A lysine stands out from a helix of the response regulator MprA of Rosistilla, in a site it shares with leucines, a methionine, a tryptophan and glutamates. This is the target, and the binder is a nanobody. All structures and binding effects here come from computation, not measurement.

Target sequence: MFDDIDRDIDPKPNNVPTILIADDDRDLVAAMTRRITHLGFRVTIAHDALSALVLIKRDRPDMIVLDIHMPAGNGMCVLEMLRSEWAWSRIPVVVVSGAATAPMIQRVRDDNAHFVPKSTGMWPKLQHHITQTLAPPMPEPVTV

Starting nanobody: EVQLVESGGGLVQAGGSLRLSCVASGIIPSNSIMAWYRQPPGNERDWVATIYLSATLSADSVKGRFTVSRDNAKNTLYLQMNSLEPEDTATYYCWDDSLNIWGQGTLVTVSS

Numbering is sequential along each chain, with no antibody scheme. Each round mutates the incumbent, the best design so far, and is judged against it.

Problem 1. Binder Ala35 grazes target Leu50, while in CDR2, Tyr52 rests on target Lys57 and Trp88, and Leu57 on target Cys77 and Met81. Is predicted binding worse after mutating Ala35 to Leu, Tyr52 to Met and Leu57 to Ile?

Solution. Yes, it is predicted to be worse, and the starting design stays. No reliable pose emerges. Losing the ring at 52 or changing the branching at 57 could spoil the fit, but the effects cannot be separated.

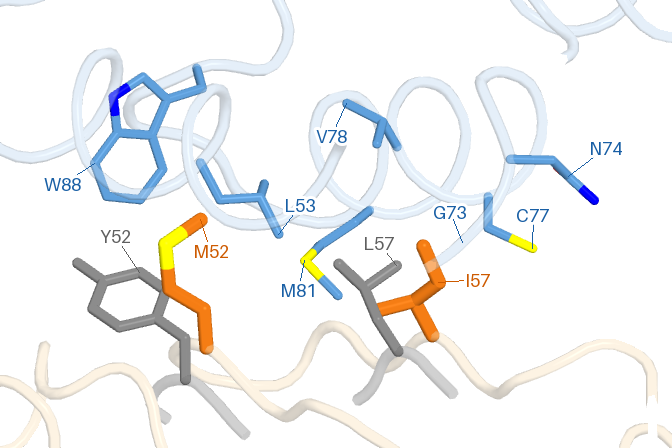
Leu57 to Ile and Tyr52 to Met, with old side chains gray, new ones orange, and target residues, including Cys77, Met81 and Trp88, blue. Here and below, any dashes link polar atoms that lie close in one sampled model; the text follows the consensus of the predictions, so the two can differ.

Problem 2. In the binder's CDR2, Ser54 brushes target Glu85, and Ser58 has no lasting contact. Good or bad for binding: Ser54 to Pro with Ser58 to Arg?

Solution. Bad, by prediction, so neither is kept. The variant's placement is uncertain, leaving no contacts to explain this. Proline restricts the backbone and may distort the loop.

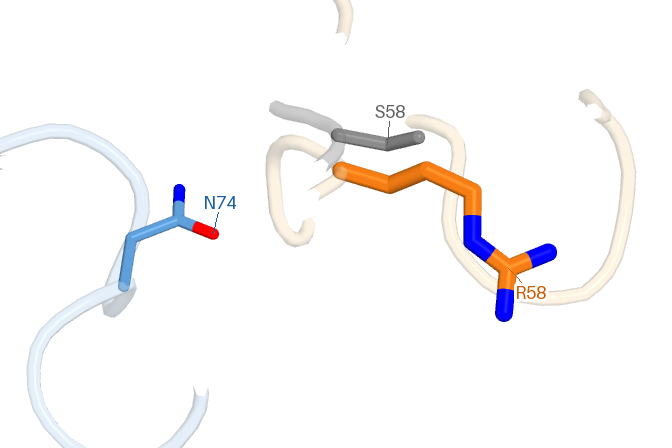
Ser58 to Arg, shown with target Asn74.

Problem 3. Binder Leu57 lies against target Cys77 and Met81, and binder Ala59 just reaches target Ala72. What is the impact on binding of Leu57 to Arg and Ala59 to Ser?

Solution. Predicted binding strength decreases sharply, and the incumbent stands. There is no trustworthy structure, but burying charged arginine against nonpolar, sulfur-bearing side chains is plausibly costly.

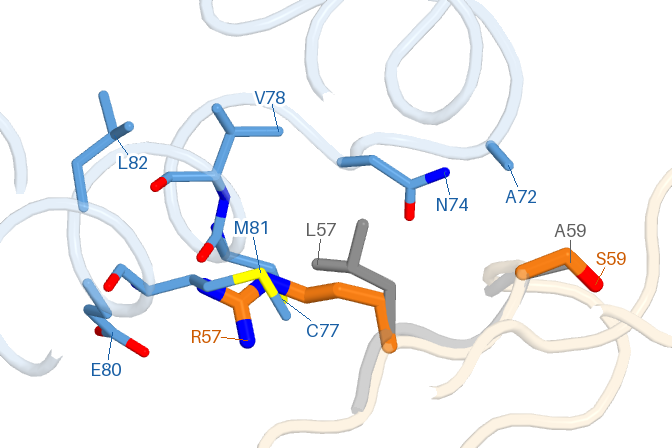
Leu57 to Arg and Ala59 to Ser, overlaid on the earlier pose with target Ala72, Cys77 and Met81.

Problem 4. In the binder's CDR1, Ser32 skims target Lys57, and Ile33 nestles against target Leu53, Val54 and Lys57. Binder Ala59 grazes target Ala72. After Ser32 to Glu, Ile33 to Trp and Ala59 to Tyr, how well does the nanobody bind?

Solution. Probably far less well, the prediction says, and all three are dropped. The new contacts are unresolved. Tryptophan may be too bulky for the place isoleucine fills against the helix.

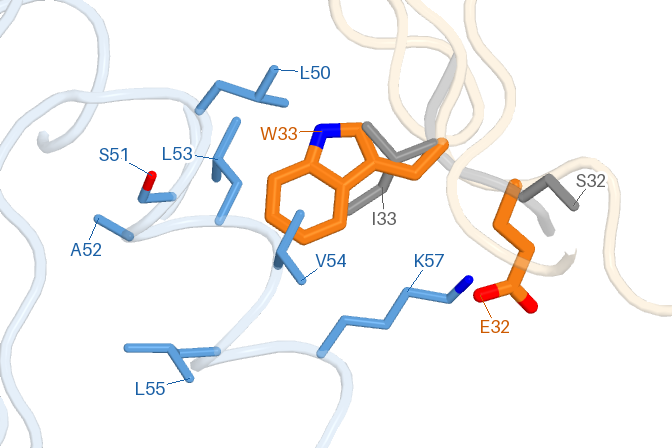
Ile33 to Trp and Ser32 to Glu, overlaid on the earlier pose with target Leu53, Val54 and Lys57.

Problem 5. Binder Tyr52 leans on target Lys57 and Trp88, while binder Ser58 lacks a regular partner. Gain, loss or no change from Tyr52 to Arg and Ser58 to Arg?

Solution. A predicted loss, so the incumbent remains. No dependable pose is found. Arginine at 52 might repel target Lys57, though Arg58, shared with round 2, could also be responsible.

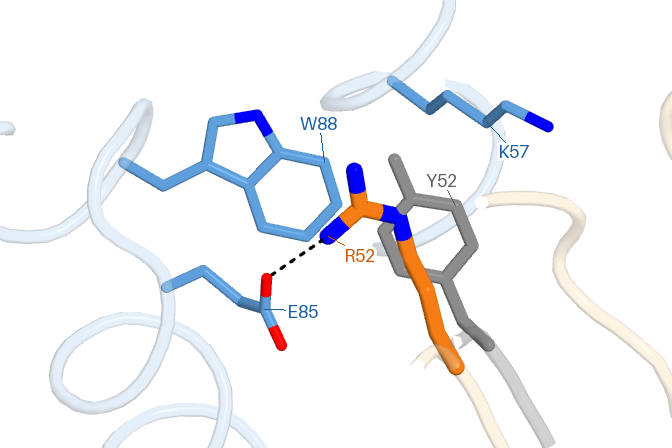
Tyr52 to Arg, with target Lys57, Glu85 and Trp88.

Problem 6. Binder Tyr52 still meets target Lys57 and Trp88, and binder Leu57 meets target Cys77 and Met81. Is the nanobody a worse binder after Tyr52 to Thr and Leu57 to Met?

Solution. No, it is predicted to bind better and becomes the incumbent. Thr52 touches target Met81 and hydrogen-bonds to target Glu85, which also gains a hydrogen bond from binder Ser54. Met57 keeps leucine's partners and adds target Leu53. The polar bonds, methionine's flexible reach across a nonpolar patch, or both may account for the gain.

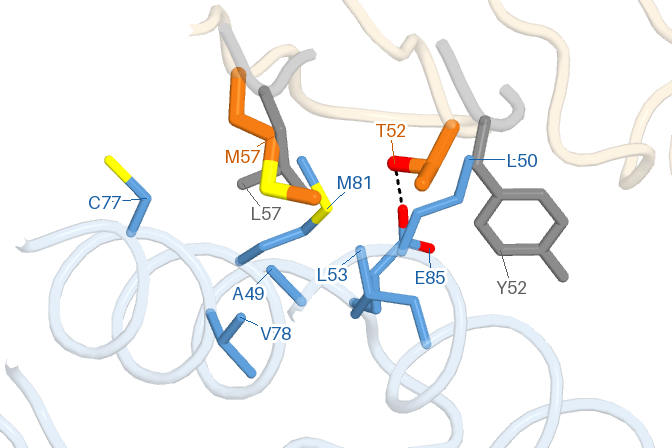
Leu57 to Met and Tyr52 to Thr, with target Leu53, Cys77, Met81 and Glu85.

Problem 7. In the binder's CDR2, Thr50 sits on target Leu50, and Ala55 on target Met81, which binder Thr56 only brushes. Good or bad for binding: Thr50 to Glu, Ala55 to Leu and Thr56 to Ile?

Solution. Very bad, as computed, and none is kept. The complex cannot be modelled with confidence. One suspect is Glu50, whose charge would have to shed water to face a leucine.

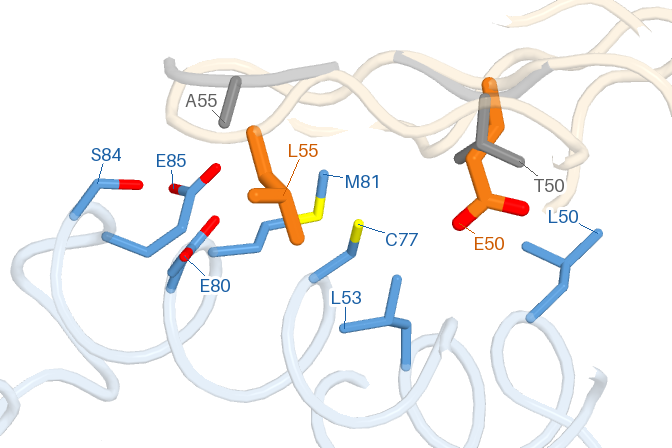
Ala55 to Leu and Thr50 to Glu, overlaid on the earlier pose with target Leu50 and Met81.

Problem 8. Binder Ser32 and Thr56 make only glancing contact, with target Lys57 and Met81 respectively. What do Ser32 to Ile and Thr56 to Arg do to binding strength?

Solution. Predicted strength falls steeply, and both are discarded. No clear pose results, and the faint original contacts do not explain so large an effect.

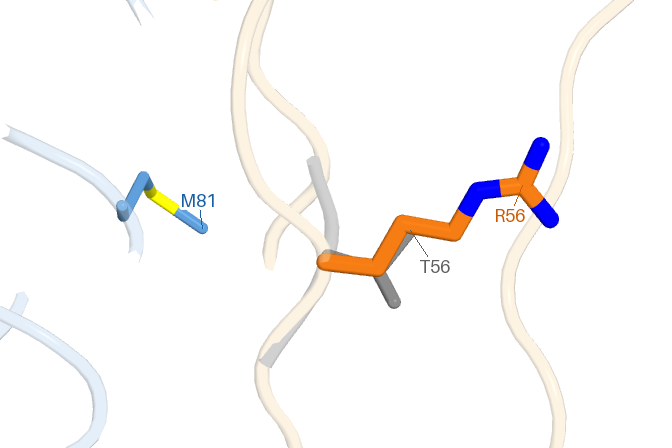
Thr56 to Arg, overlaid on the earlier pose with target Met81.

Problem 9. Target Lys57 has a backbone hydrogen bond with binder Asn31 and a salt bridge with binder Asp97 in CDR3. After Asn31 to Asp and Asp97 to Ser, how well does the nanobody bind?

Solution. It is expected to bind much less well, so the incumbent holds. The pose is uncertain, but neutral serine cannot form the salt bridge, a likely cost. The new charge at 31 may also contribute.

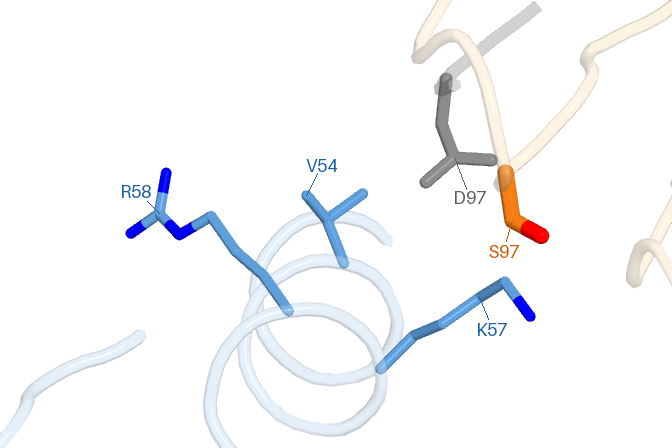
Asp97 to Ser, with target Val54, Lys57 and Arg58.

Problem 10. Binder Thr52 contacts target Met81 and hydrogen-bonds to target Glu85, while binder Ser98 in CDR3 hydrogen-bonds to target Lys57. Gain, loss or no change from Thr52 to Phe and Ser98 to Glu?

Solution. A predicted gain, and both carry forward. Phe52 lies against target Leu53, Lys57 and Trp88, and Glu98 forms a salt bridge with that lysine. The binder's own Leu53 now meets target Glu85, while binder Trp95 loses target Val54. Aromatic packing and added charge pairing plausibly outweigh what is given up, though neither is tested alone.

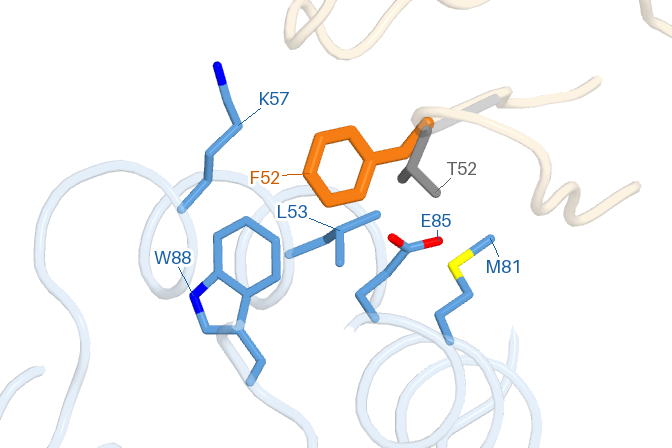
Thr52 to Phe, with target Leu53, Lys57 and Trp88.

Problem 11. Binder Asn31 has a backbone hydrogen bond to target Lys57, which binder Ser32 grazes, and binder Leu53 rests on target Glu85. Is binding worse after Asn31 to Leu, Ser32 to Pro and Leu53 to Ala?

Solution. No, modelled binding improves, giving a new incumbent. Leu31 keeps the backbone bond and adds packing against target Glu85 and Trp88. Pro32 and Ala53 retain their predecessors' contacts, and binder Phe52 gains target Met81. Leucine's nonpolar surface may suit the tryptophan, and proline may steady CDR1.

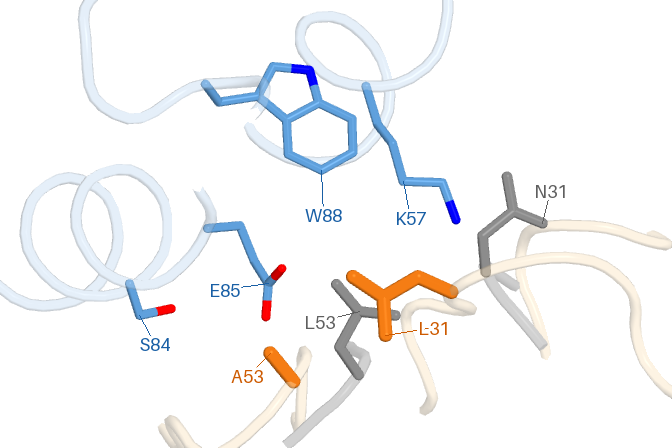
Binder Asn31 to Leu and Leu53 to Ala, with target Lys57, Glu85 and Trp88.

Problem 12. Binder Ile33 contacts target Leu53, Val54 and Lys57; binder Phe52 contacts target Lys57, Met81 and Trp88; and binder Glu98 lies along that lysine in a salt bridge. Good or bad for binding: Ile33 to Tyr, Phe52 to Ile and Glu98 to Gln?

Solution. Bad by a wide predicted margin, and the incumbent stays. Without a credible pose, crowding at 33, the missing ring at 52 and the lost charge at 98 are all possible causes. Crowding would also fit round 4.

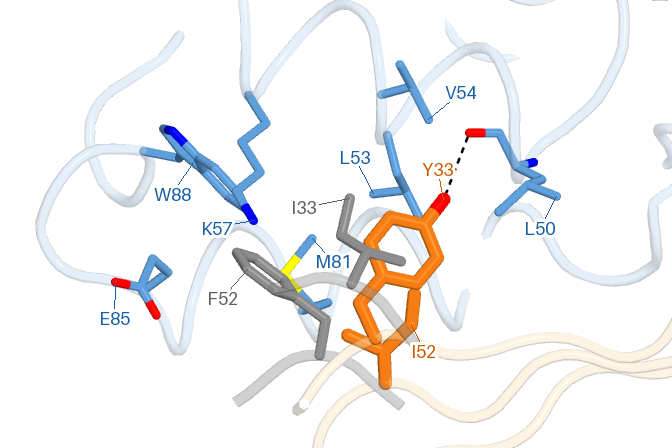
Ile33 to Tyr and Phe52 to Ile, with target Leu53, Val54, Lys57, Met81 and Trp88.

Problem 13. Binder Leu31 touches target Glu85 and Trp88 and has its backbone bond to target Lys57. Binder Met34 makes no consistent contact. How do Leu31 to His and Met34 to Arg affect binding strength?

Solution. Predicted strength is essentially unaffected, and the pair is not adopted. His31 keeps the backbone bond and target Trp88 but loses target Glu85, while Arg34 finds no steady partner. Histidine's ring seems an adequate substitute against the tryptophan.

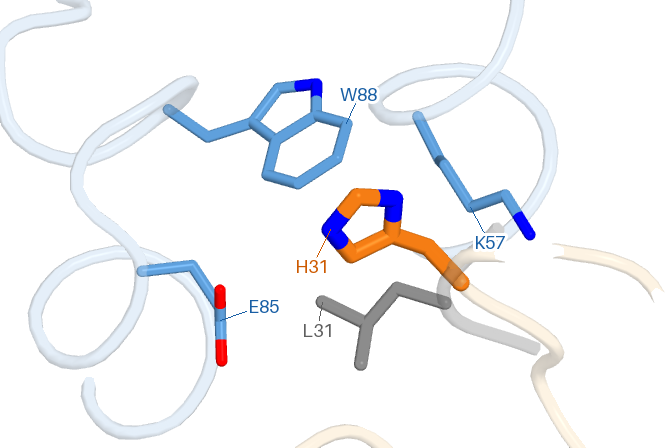
Leu31 to His, with target Lys57, Glu85 and Trp88.

Problem 14. Binder Ala55 sits on target Met81, while binder Met34 in CDR1 and Leu99 in CDR3 have no stable contacts. After Met34 to Arg, Ala55 to Lys and Leu99 to Lys, how well does the nanobody bind?

Solution. Probably better, by prediction, and all three join the incumbent. Lys55 stretches across target Met81 and Ser84, suggesting that its long hydrocarbon stem supplies useful packing. Arg34 and Lys99 still lack steady partners, but indirect effects cannot be excluded.

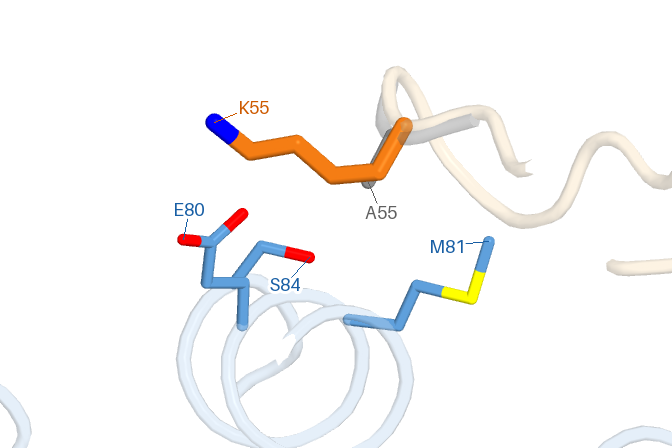
Ala55 to Lys, with target Glu80, Met81 and Ser84.

Problem 15. Binder Leu31, backbone-bonded to target Lys57, lies against target Glu85 and Trp88, and binder Lys55 against target Met81 and Ser84. Gain, loss or no change from Leu31 to Glu and Lys55 to Thr?

Solution. A computed loss, so neither is kept. Glu31 retains the backbone bond and tryptophan contact but brings a like charge near target Glu85. Thr55 keeps target Met81 and trades Ser84 for Glu80. Binder Glu98 loses its salt bridge, and binder Met57 loses target Val78. Repulsion between the glutamates may combine with these losses to weaken the modelled interface.

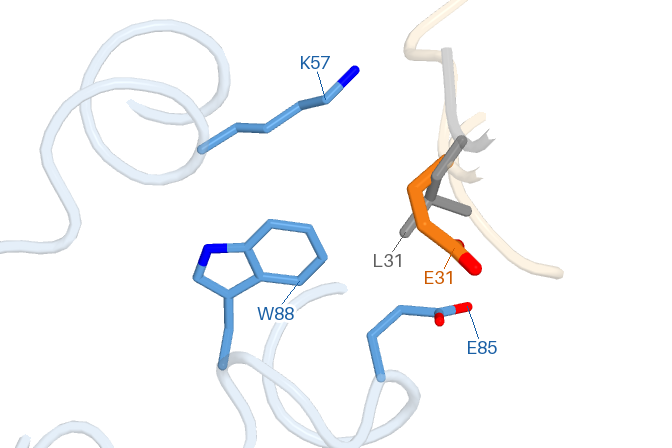
Leu31 to Glu, with target Lys57, Glu85 and Trp88.

Problem 16. Binder Phe52 now contacts target Leu53, Met81, Glu85 and Trp88, and binder Ala53 touches target Glu85. Binder Met57 spans target Ala49, Gly73, Cys77, Val78 and Met81. Is binding worse after Phe52 to Val, Ala53 to Arg and Met57 to Leu?

Solution. Yes, predicted binding is worse, and the incumbent remains. Arg53 forms a salt bridge with target Glu85, but Val52 scarcely reaches target Leu53, Met81 and Trp88, and Leu57 covers only target Asn74, Cys77 and Met81. The new charge pair apparently cannot repay the lost packing.

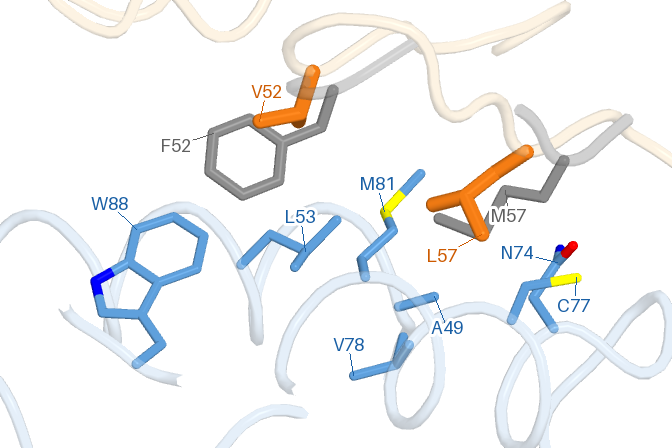
Met57 to Leu and Phe52 to Val, with target Leu53, Cys77, Met81 and Trp88.

The best design overall comes from round 14 and is predicted to bind far better than the start, with a confidently modelled interface. It carries Leu31, Pro32, Arg34, Phe52, Ala53, Lys55, Met57, Glu98 and Lys99.

Final sequence: EVQLVESGGGLVQAGGSLRLSCVASGIIPSLPIRAWYRQPPGNERDWVATIFASKTMSADSVKGRFTVSRDNAKNTLYLQMNSLEPEDTATYYCWDDEKNIWGQGTLVTVSS

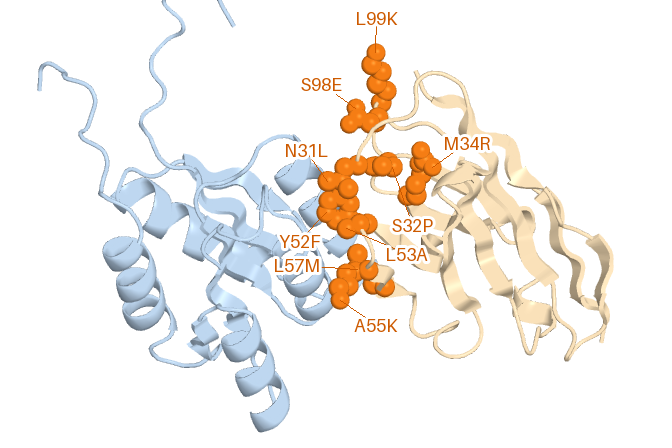
The whole final complex, with the target pale blue, the binder pale orange, and side chains that differ from the start as orange spheres.

The predictions favor a binder that surrounds target Lys57 with acidic side chains at 97 and 98, a backbone hydrogen bond at 31, and a compact isoleucine at 33. Against target Trp88, they favor leucine or histidine at binder position 31 and phenylalanine at 52. Around target Met81, they favor long, flexible side chains, as in binder Met57 and Lys55. Target Leu50 stays covered by binder Tyr37, Thr50 and Trp95.

Because the mutations come in groups, the cautions are inferences. On the binder, the predictions favor avoiding large rings at 33, acids at 31, charges at 50 or 57 where the target is nonpolar, replacement of Phe52 by a smaller aliphatic side chain, and removal of the acids that pair with target Lys57.